Interviewer: A tyrosine on one of the target's helices sits amid the site, touched by both a loop and the helices of the starting binder. The target is a bacterial HD domain-containing protein, and the binder is a 63-residue minibinder.

The target's sequence is: MNNKERFIEVYKKYIHREGSDKLLEYLMSHSSDFFDAPASARYHGNYDGGLVEHSLNVYDCLKDYLERTRVKTTYGLNYNDESIAIVALLHDLCKINCYKKGTRNVKENGQWKQVPTFEYNDTLPYGHGEKSVYMISGYMRLTREEAFAIRYHMGFSGSEDARNVGAAFEMFPLAFALSTADMEATYFIEGKN

The starting binder's is: MSLADQGFEDDPREQVARIREFAEANSPDGIDPELVRRLVAFHRPIFEFRFGEEGVRLLEELL

That tyrosine is the target's Tyr134. How do we know what happens around it?

Designer: Every structure and every verdict on binding here is computed, and none is measured. Each candidate is compared with the reference, the best design so far. Swaps are always in the binder, and the residues they contact are the target's.

Interviewer: Take Met1→Gln/Gln6→Pro/Leu39→Phe. Met1 and Gln6, in the opening loop, have no steady contact, while Leu39 in the second helix touches Leu124. Does this improve predicted binding?

Designer: No, it makes it worse. The candidate can't be placed reliably on the target. Proline may constrain the loop, or phenylalanine may crowd Leu124.

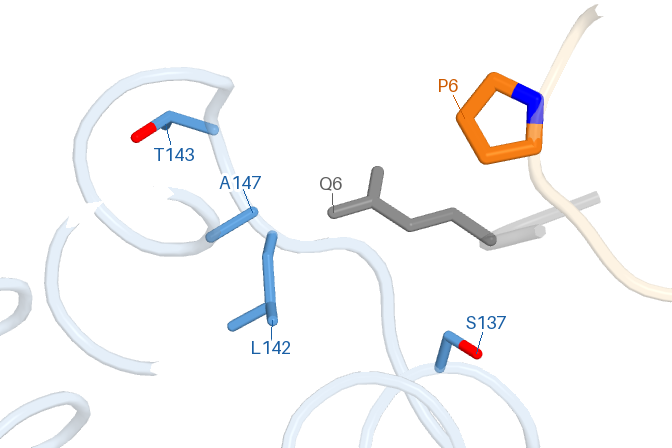
Gln6→Pro overlaid on the reference pose near the target's Ser137, Leu142 and Thr143, with the old side chain gray, the new one orange and target residues blue. Dashes in these pictures mark polar contacts in a single prediction; the description keeps to bonds found in a majority of the models.

Interviewer: Phe8, in the loop, lies against Tyr134 and Gly138, and Phe49, in the second helix, against Lys22 and Tyr139. If the reference acquires Phe8→Ile/Phe49→Ile, which way would predicted binding move?

Designer: Downward, most likely, and a long way. No dependable pose emerges. Branched isoleucines probably can't cover the surface that flat rings do.

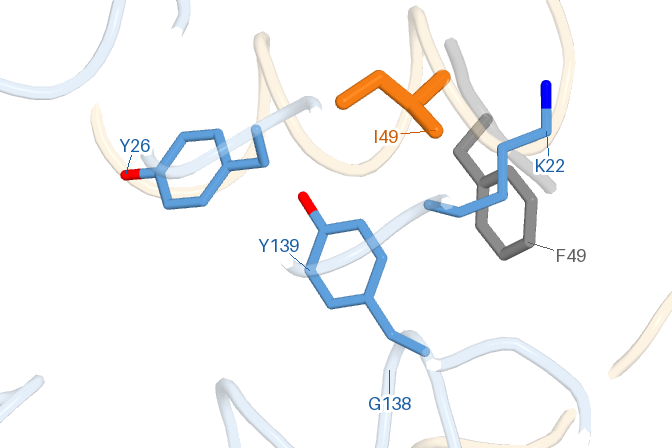
Phe49→Ile with the target's Lys22, Tyr26, Gly138 and Tyr139.

Interviewer: Phe42, in the second helix, nestles among Leu124, Lys131, Tyr134 and Met135. What does Phe42→Tyr/Phe49→Leu do to the modelled strength of the complex?

Designer: It weakens it greatly, leaving the placement uncertain. A hydroxyl may be costly in those largely greasy surroundings, but Phe49 loses its ring too.

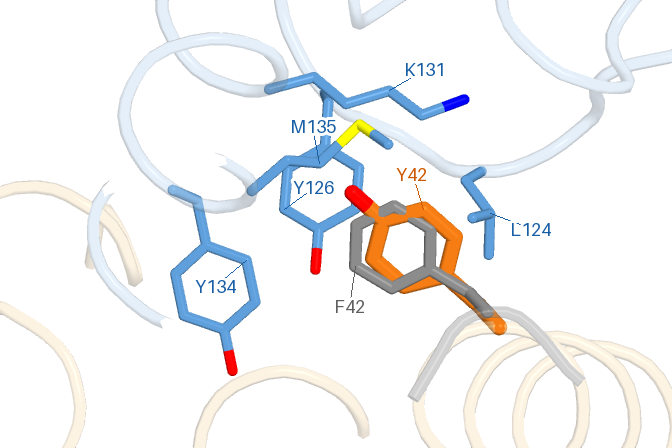
Phe42→Tyr with the target's Leu124, Lys131, Tyr134 and Met135.

Interviewer: Gln15, in the first helix, hydrogen-bonds to Tyr134, and Arg38, in the second, touches Thr123. Would Phe8→Ser/Gln15→Thr/Arg38→Glu be expected to bind better or worse than the reference?

Designer: Far worse, with no trustworthy pose. It removes a ring, shortens a hydrogen-bonding side chain and reverses a charge, and any of those could matter.

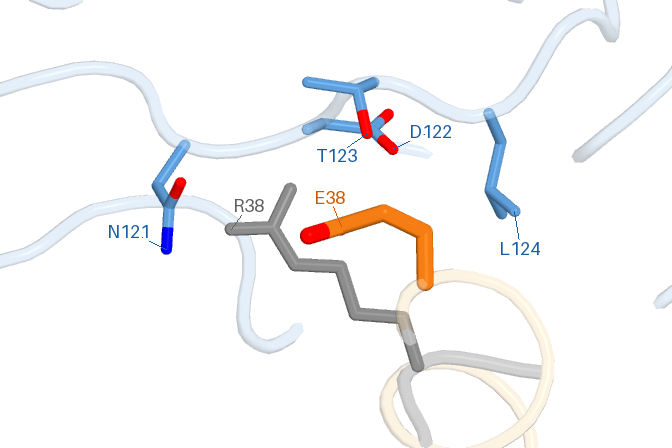
Arg38→Glu with the target's Asp122, Thr123 and Leu124.

Interviewer: Gln6→His/Phe8→Val/Arg38→Met changes the free Gln6, the ring against Tyr134 and the arginine by Thr123. What is the predicted impact?

Designer: Binding strength decreases in the model, and the pose is unresolved. Valine may be too small to span Tyr134 and Gly138, though it isn't tested alone.

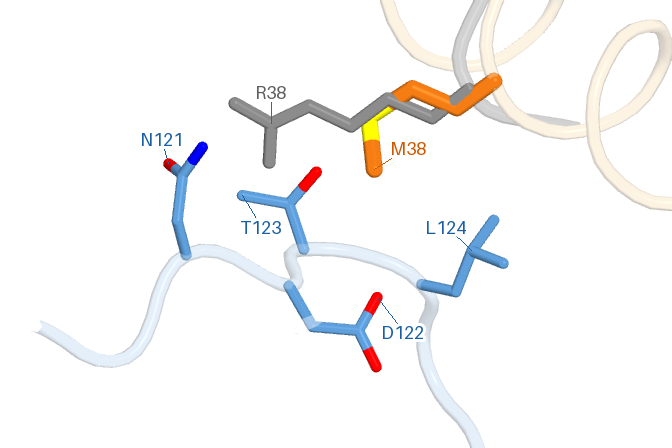
Arg38→Met with the target's Asn121, Asp122, Thr123 and Leu124.

Interviewer: Would Arg38→Gln/Phe49→Leu, changing the contacts with Thr123 and with Lys22 and Tyr139, be predicted to outcompete the reference?

Designer: No, plausibly it would lose. Gln38 hydrogen-bonds to Thr123 and touches Leu124, while Leu49 keeps Tyr139 but no longer reaches Lys22. The smaller footprint at position 49 may outweigh the new bond.

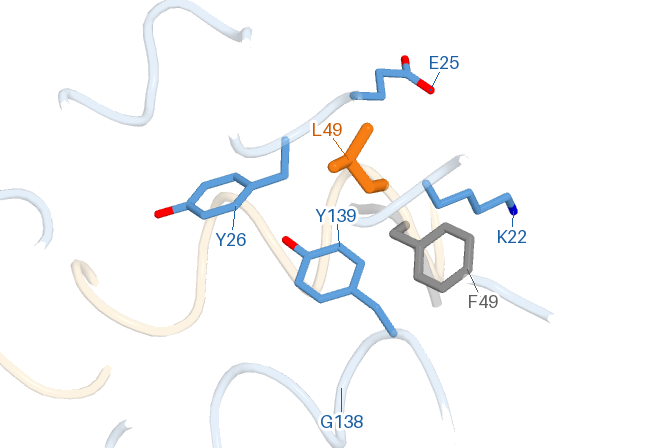
Phe49→Leu with the target's Lys22, Glu25, Tyr26 and Tyr139.

Interviewer: Leu3, in the loop, has no steady partner, Phe8 touches Tyr134 and Gly138, and Leu39 touches Leu124. Does Leu3→Met/Phe8→Met/Leu39→Ala improve predicted binding?

Designer: No, it makes it much worse, and the binder finds no clear seat. Losing a ring and trimming Leu39 probably sacrifices hydrophobic contact.

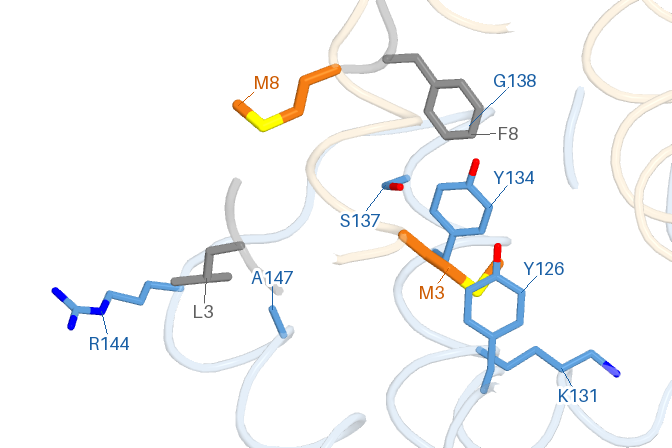
Leu3→Met and Phe8→Met overlaid on the reference pose near the target's Tyr126, Lys131, Tyr134 and Gly138.

Interviewer: In the second helix, Pro45 rests on Tyr26 and Ser31, and Ile46 on Gly138 and Tyr139. Gln6 is still free. With Gln6→Leu/Pro45→Asp/Ile46→Met, where would predicted binding move?

Designer: Upward, most likely, and by a lot. This becomes the reference. Leu6 meets Tyr134, Asp45 hydrogen-bonds to Tyr26 and Asn97, and Met46 lies against Tyr26 and Met135. The unchanged Leu3 also settles onto Leu124, Glu130 and Lys131. Aspartate can accept hydrogen bonds that proline's side chain cannot, and the loop seems better anchored, but the swaps share the credit.

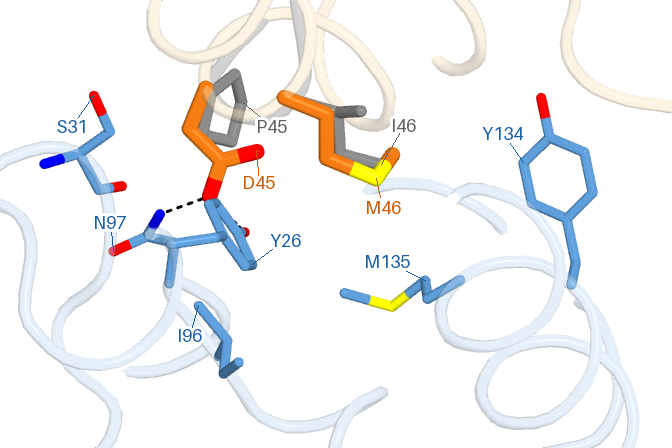
Pro45→Asp and Ile46→Met near the target's Tyr26, Ser31, Asn97 and Met135, with the old binder overlaid on the new pose.

Interviewer: Now Arg38 touches Leu124, Met46 touches Tyr26 and Met135, and Glu48, also in the second helix, hydrogen-bonds to Ser31. What does Arg38→Ser/Met46→Phe/Glu48→His do to the modelled complex?

Designer: It weakens it sharply. Ser38 touches Thr123 and Leu124, but Phe46 lies over Tyr134, Gly138 and Tyr139 instead, and His48 has no steady partner. The binder's Gly7 and Gln15 lose their bonds to Tyr134. The rigid ring may not fit where methionine does, and losing the Ser31 bond may add to the cost.

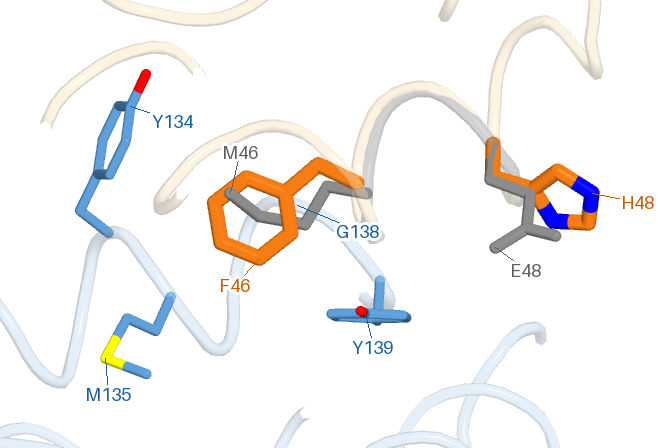
Met46→Phe near the target's Tyr134, Met135, Gly138 and Tyr139, with the old binder overlaid on the new pose.

Interviewer: Leu3 now contacts Leu124, Tyr126, Glu130, Lys131 and Tyr134, with a backbone hydrogen bond to Glu130. Arg38 leans on Leu124. Would Leu3→Ile/Arg38→Ile be expected to bind better or worse?

Designer: Much worse than the reference. Ile38 touches Thr123 and Leu124, but Ile3 loses Leu124 and the backbone bond. The binder's Ser2 gains a bond to Glu130, while Gly7 and Glu48 lose theirs to the target. Branching near the backbone may unsettle the loop.

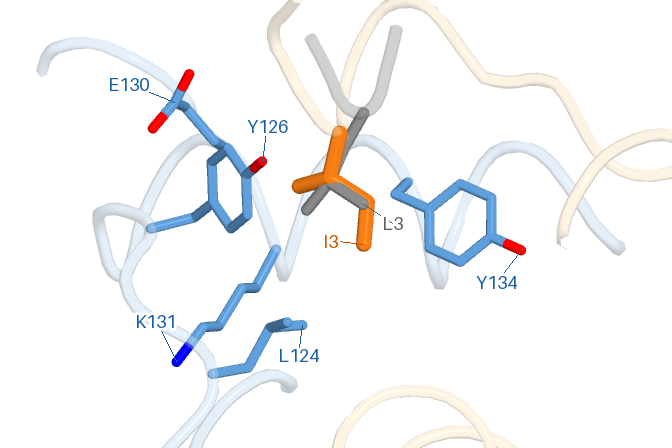
Leu3→Ile with the target's Leu124, Tyr126, Glu130, Lys131 and Tyr134.

Interviewer: Leu6 sits on Tyr134, Leu35 in the second helix just grazes Leu124, and Phe42 lies between those target residues. What impact is predicted for Leu6→Tyr/Leu35→Arg/Phe42→Tyr?

Designer: Predicted binding strength decreases steeply, with no credible pose. All these swaps add bulk and polarity near hydrophobic contacts, which may be the trouble.

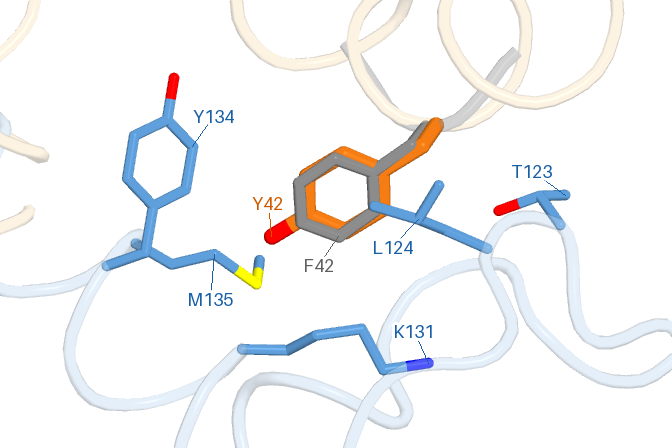
Phe42→Tyr overlaid on the reference pose near the target's Leu124, Lys131, Tyr134 and Met135.

Interviewer: Gly7's backbone hydrogen-bonds to Tyr134, and Glu48 bonds to Ser31. Would Gly7→Ser/Glu48→Gln outcompete the reference in the model?

Designer: No, plausibly it would lose badly. The pose shifts, Ser7 only brushes Ser137, Gln48 has no lasting contact, and the binder's Leu3 leaves Leu124, Tyr126 and Glu130. The loop may need glycine's flexibility, and a neutral amide may hold Ser31 less well than a carboxylate.

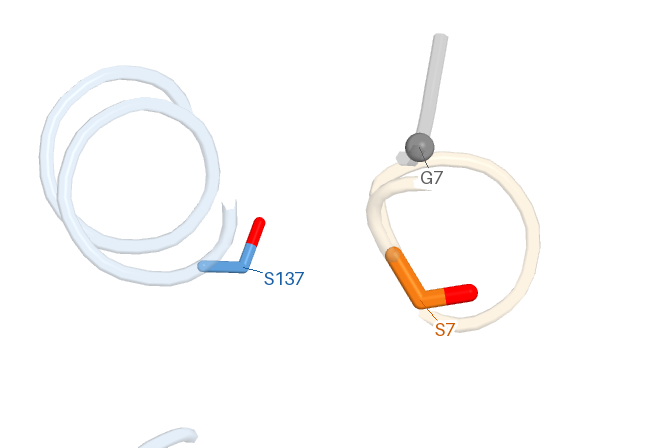
Gly7→Ser beside the target's Ser137, with the old binder overlaid on the new pose.

Interviewer: Phe22, in the first helix, touches Tyr126, and Asp45 bonds to Tyr26 and Asn97. Does Phe22→Leu/Asp45→Asn improve predicted binding?

Designer: No, it makes it far worse, and the binder adopts a different pose. Leu22 touches Pro125 and Tyr126, while Asn45 ends up against Tyr139, bonded to the backbone of Gly138. The carboxylate may help fix the orientation, though Phe22's ring goes too.

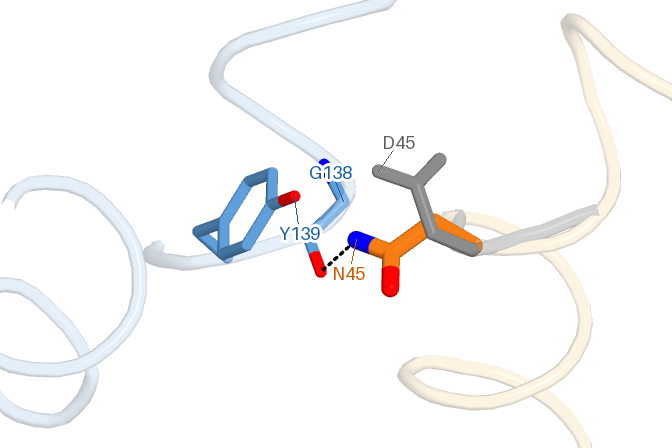
Asp45→Asn near the target's Gly138 and Tyr139, with the old binder overlaid on the new pose.

Interviewer: Phe49 now spans Lys22, Glu25, Tyr26, Ser29 and Tyr139, and Phe42 still sits by Tyr134 and Met135. Which way would Phe42→Tyr/Phe49→Ala move predicted binding?

Designer: Downward, most likely, and far. Tyr42 keeps the same neighbours, but Ala49 retains only Lys22 and Tyr139. The pose shifts and the loop loses contacts. The missing ring is a plausible cause, without clearing the tyrosine.

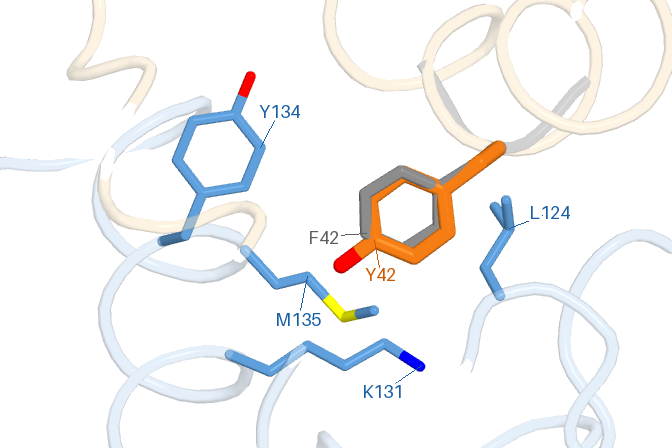
Phe42→Tyr among the target's Leu124, Lys131, Tyr134 and Met135, with the old binder overlaid on the new pose.

Interviewer: His43, in the second helix, both touches and hydrogen-bonds to Tyr134, while Leu3 and Phe42 share Leu124 and Lys131. What does Leu3→Met/Phe42→Tyr/His43→Asn do to the modelled complex?

Designer: It weakens it considerably. Asn43 preserves the bond, but Met3 loses Lys131 and the backbone bond to Glu130, and Tyr42 loses Met135. The binder's Asp45 and Met46 also let go of Tyr26. Every candidate with Tyr42 so far loses heavily, suggesting an unwelcome hydroxyl, though it always comes with other swaps.

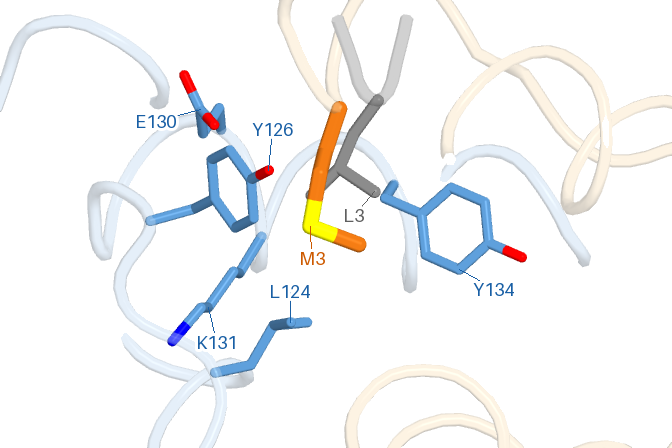
Leu3→Met with the target's Leu124, Tyr126, Glu130, Lys131 and Tyr134.

Interviewer: Phe8 still lies on Tyr134 and Gly138, and His43 bonds to Tyr134. Would Phe8→Tyr/His43→Met be expected to bind better or worse?

Designer: Better than the reference, which it replaces. Tyr8 keeps those contacts, adds Ser137 and hydrogen-bonds to Tyr134's backbone. Met43 touches Tyr134 without a hydrogen bond, and Gln15's bond to it goes too, while Phe49's backbone gains one to Ser31. Keeping the ring and giving its hydroxyl a partner may explain the gain, but methionine could contribute as well.

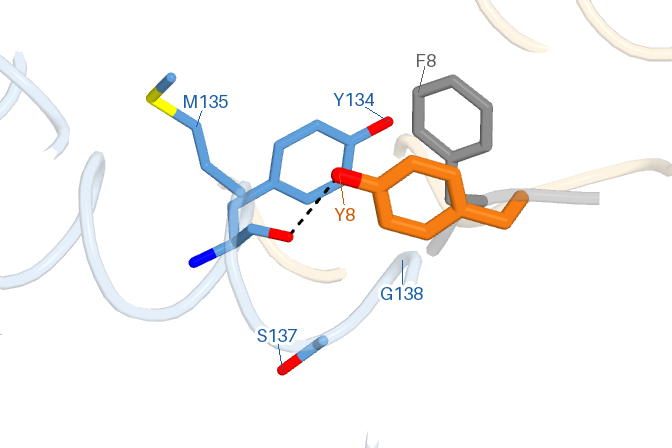
Phe8→Tyr with the target's Tyr134, Met135, Ser137 and Gly138.

Interviewer: Arg38 now bonds to Thr123's backbone and, like Leu39, touches Leu124. Asp45 bonds to Asn97. What is the predicted impact of Arg38→Leu/Leu39→Trp/Asp45→Ile?

Designer: Binding strength decreases markedly in the model, and no firm pose remains. Leucine and isoleucine can't make those side-chain hydrogen bonds, and tryptophan may be too large beside Leu124.

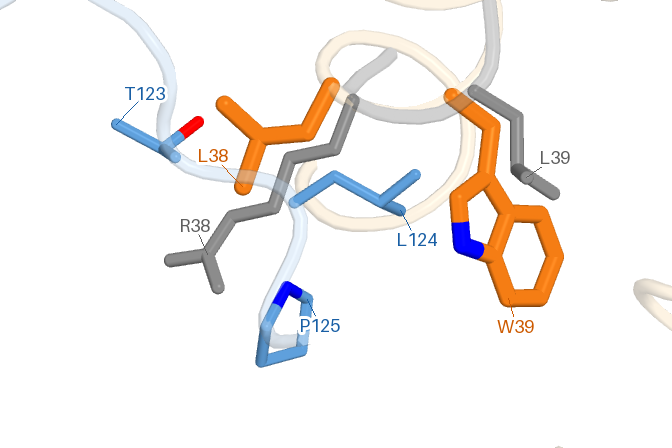
Arg38→Leu and Leu39→Trp overlaid on the reference pose near the target's Thr123, Leu124 and Pro125.

Interviewer: Which design comes out best overall?

Designer: The one carrying Gln6→Leu/Phe8→Tyr/His43→Met/Pro45→Asp/Ile46→Met. Its predicted binding is far better than the start's, and its modelled interface is confident.

Its sequence is: MSLADLGYEDDPREQVARIREFAEANSPDGIDPELVRRLVAFMRDMFEFRFGEEGVRLLEELL

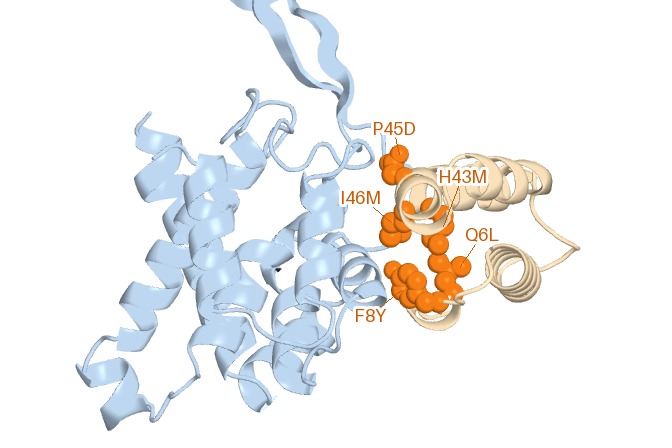
The whole final complex, with the target pale blue, the binder pale orange and the side chains that differ from the start as orange spheres.

Interviewer: So what does this target want from a binder?

Designer: The predictions favor surrounding the target's Tyr134 with hydrophobic side chains: the binder's Leu3, Leu6, Phe42 and Met43, plus a ring at position 8, where tyrosine also bonds to the target's backbone. Gly7 adds a backbone bond of its own. Farther out, they favor Leu39 against Leu124, a flexible Met46 against Met135, and Phe49's broad ring across Lys22, Tyr26 and Tyr139. The polar anchors are Arg38 to Thr123, Asp45 to Asn97 and Glu48 to Ser31.

Since swaps always come in groups, the warnings are inferences. The predictions disfavor removing the rings at positions 8 and 49, adding a hydroxyl at 42, resizing Leu39, altering Leu3 or Gly7, replacing Arg38, and neutralizing the acids at 45 and 48.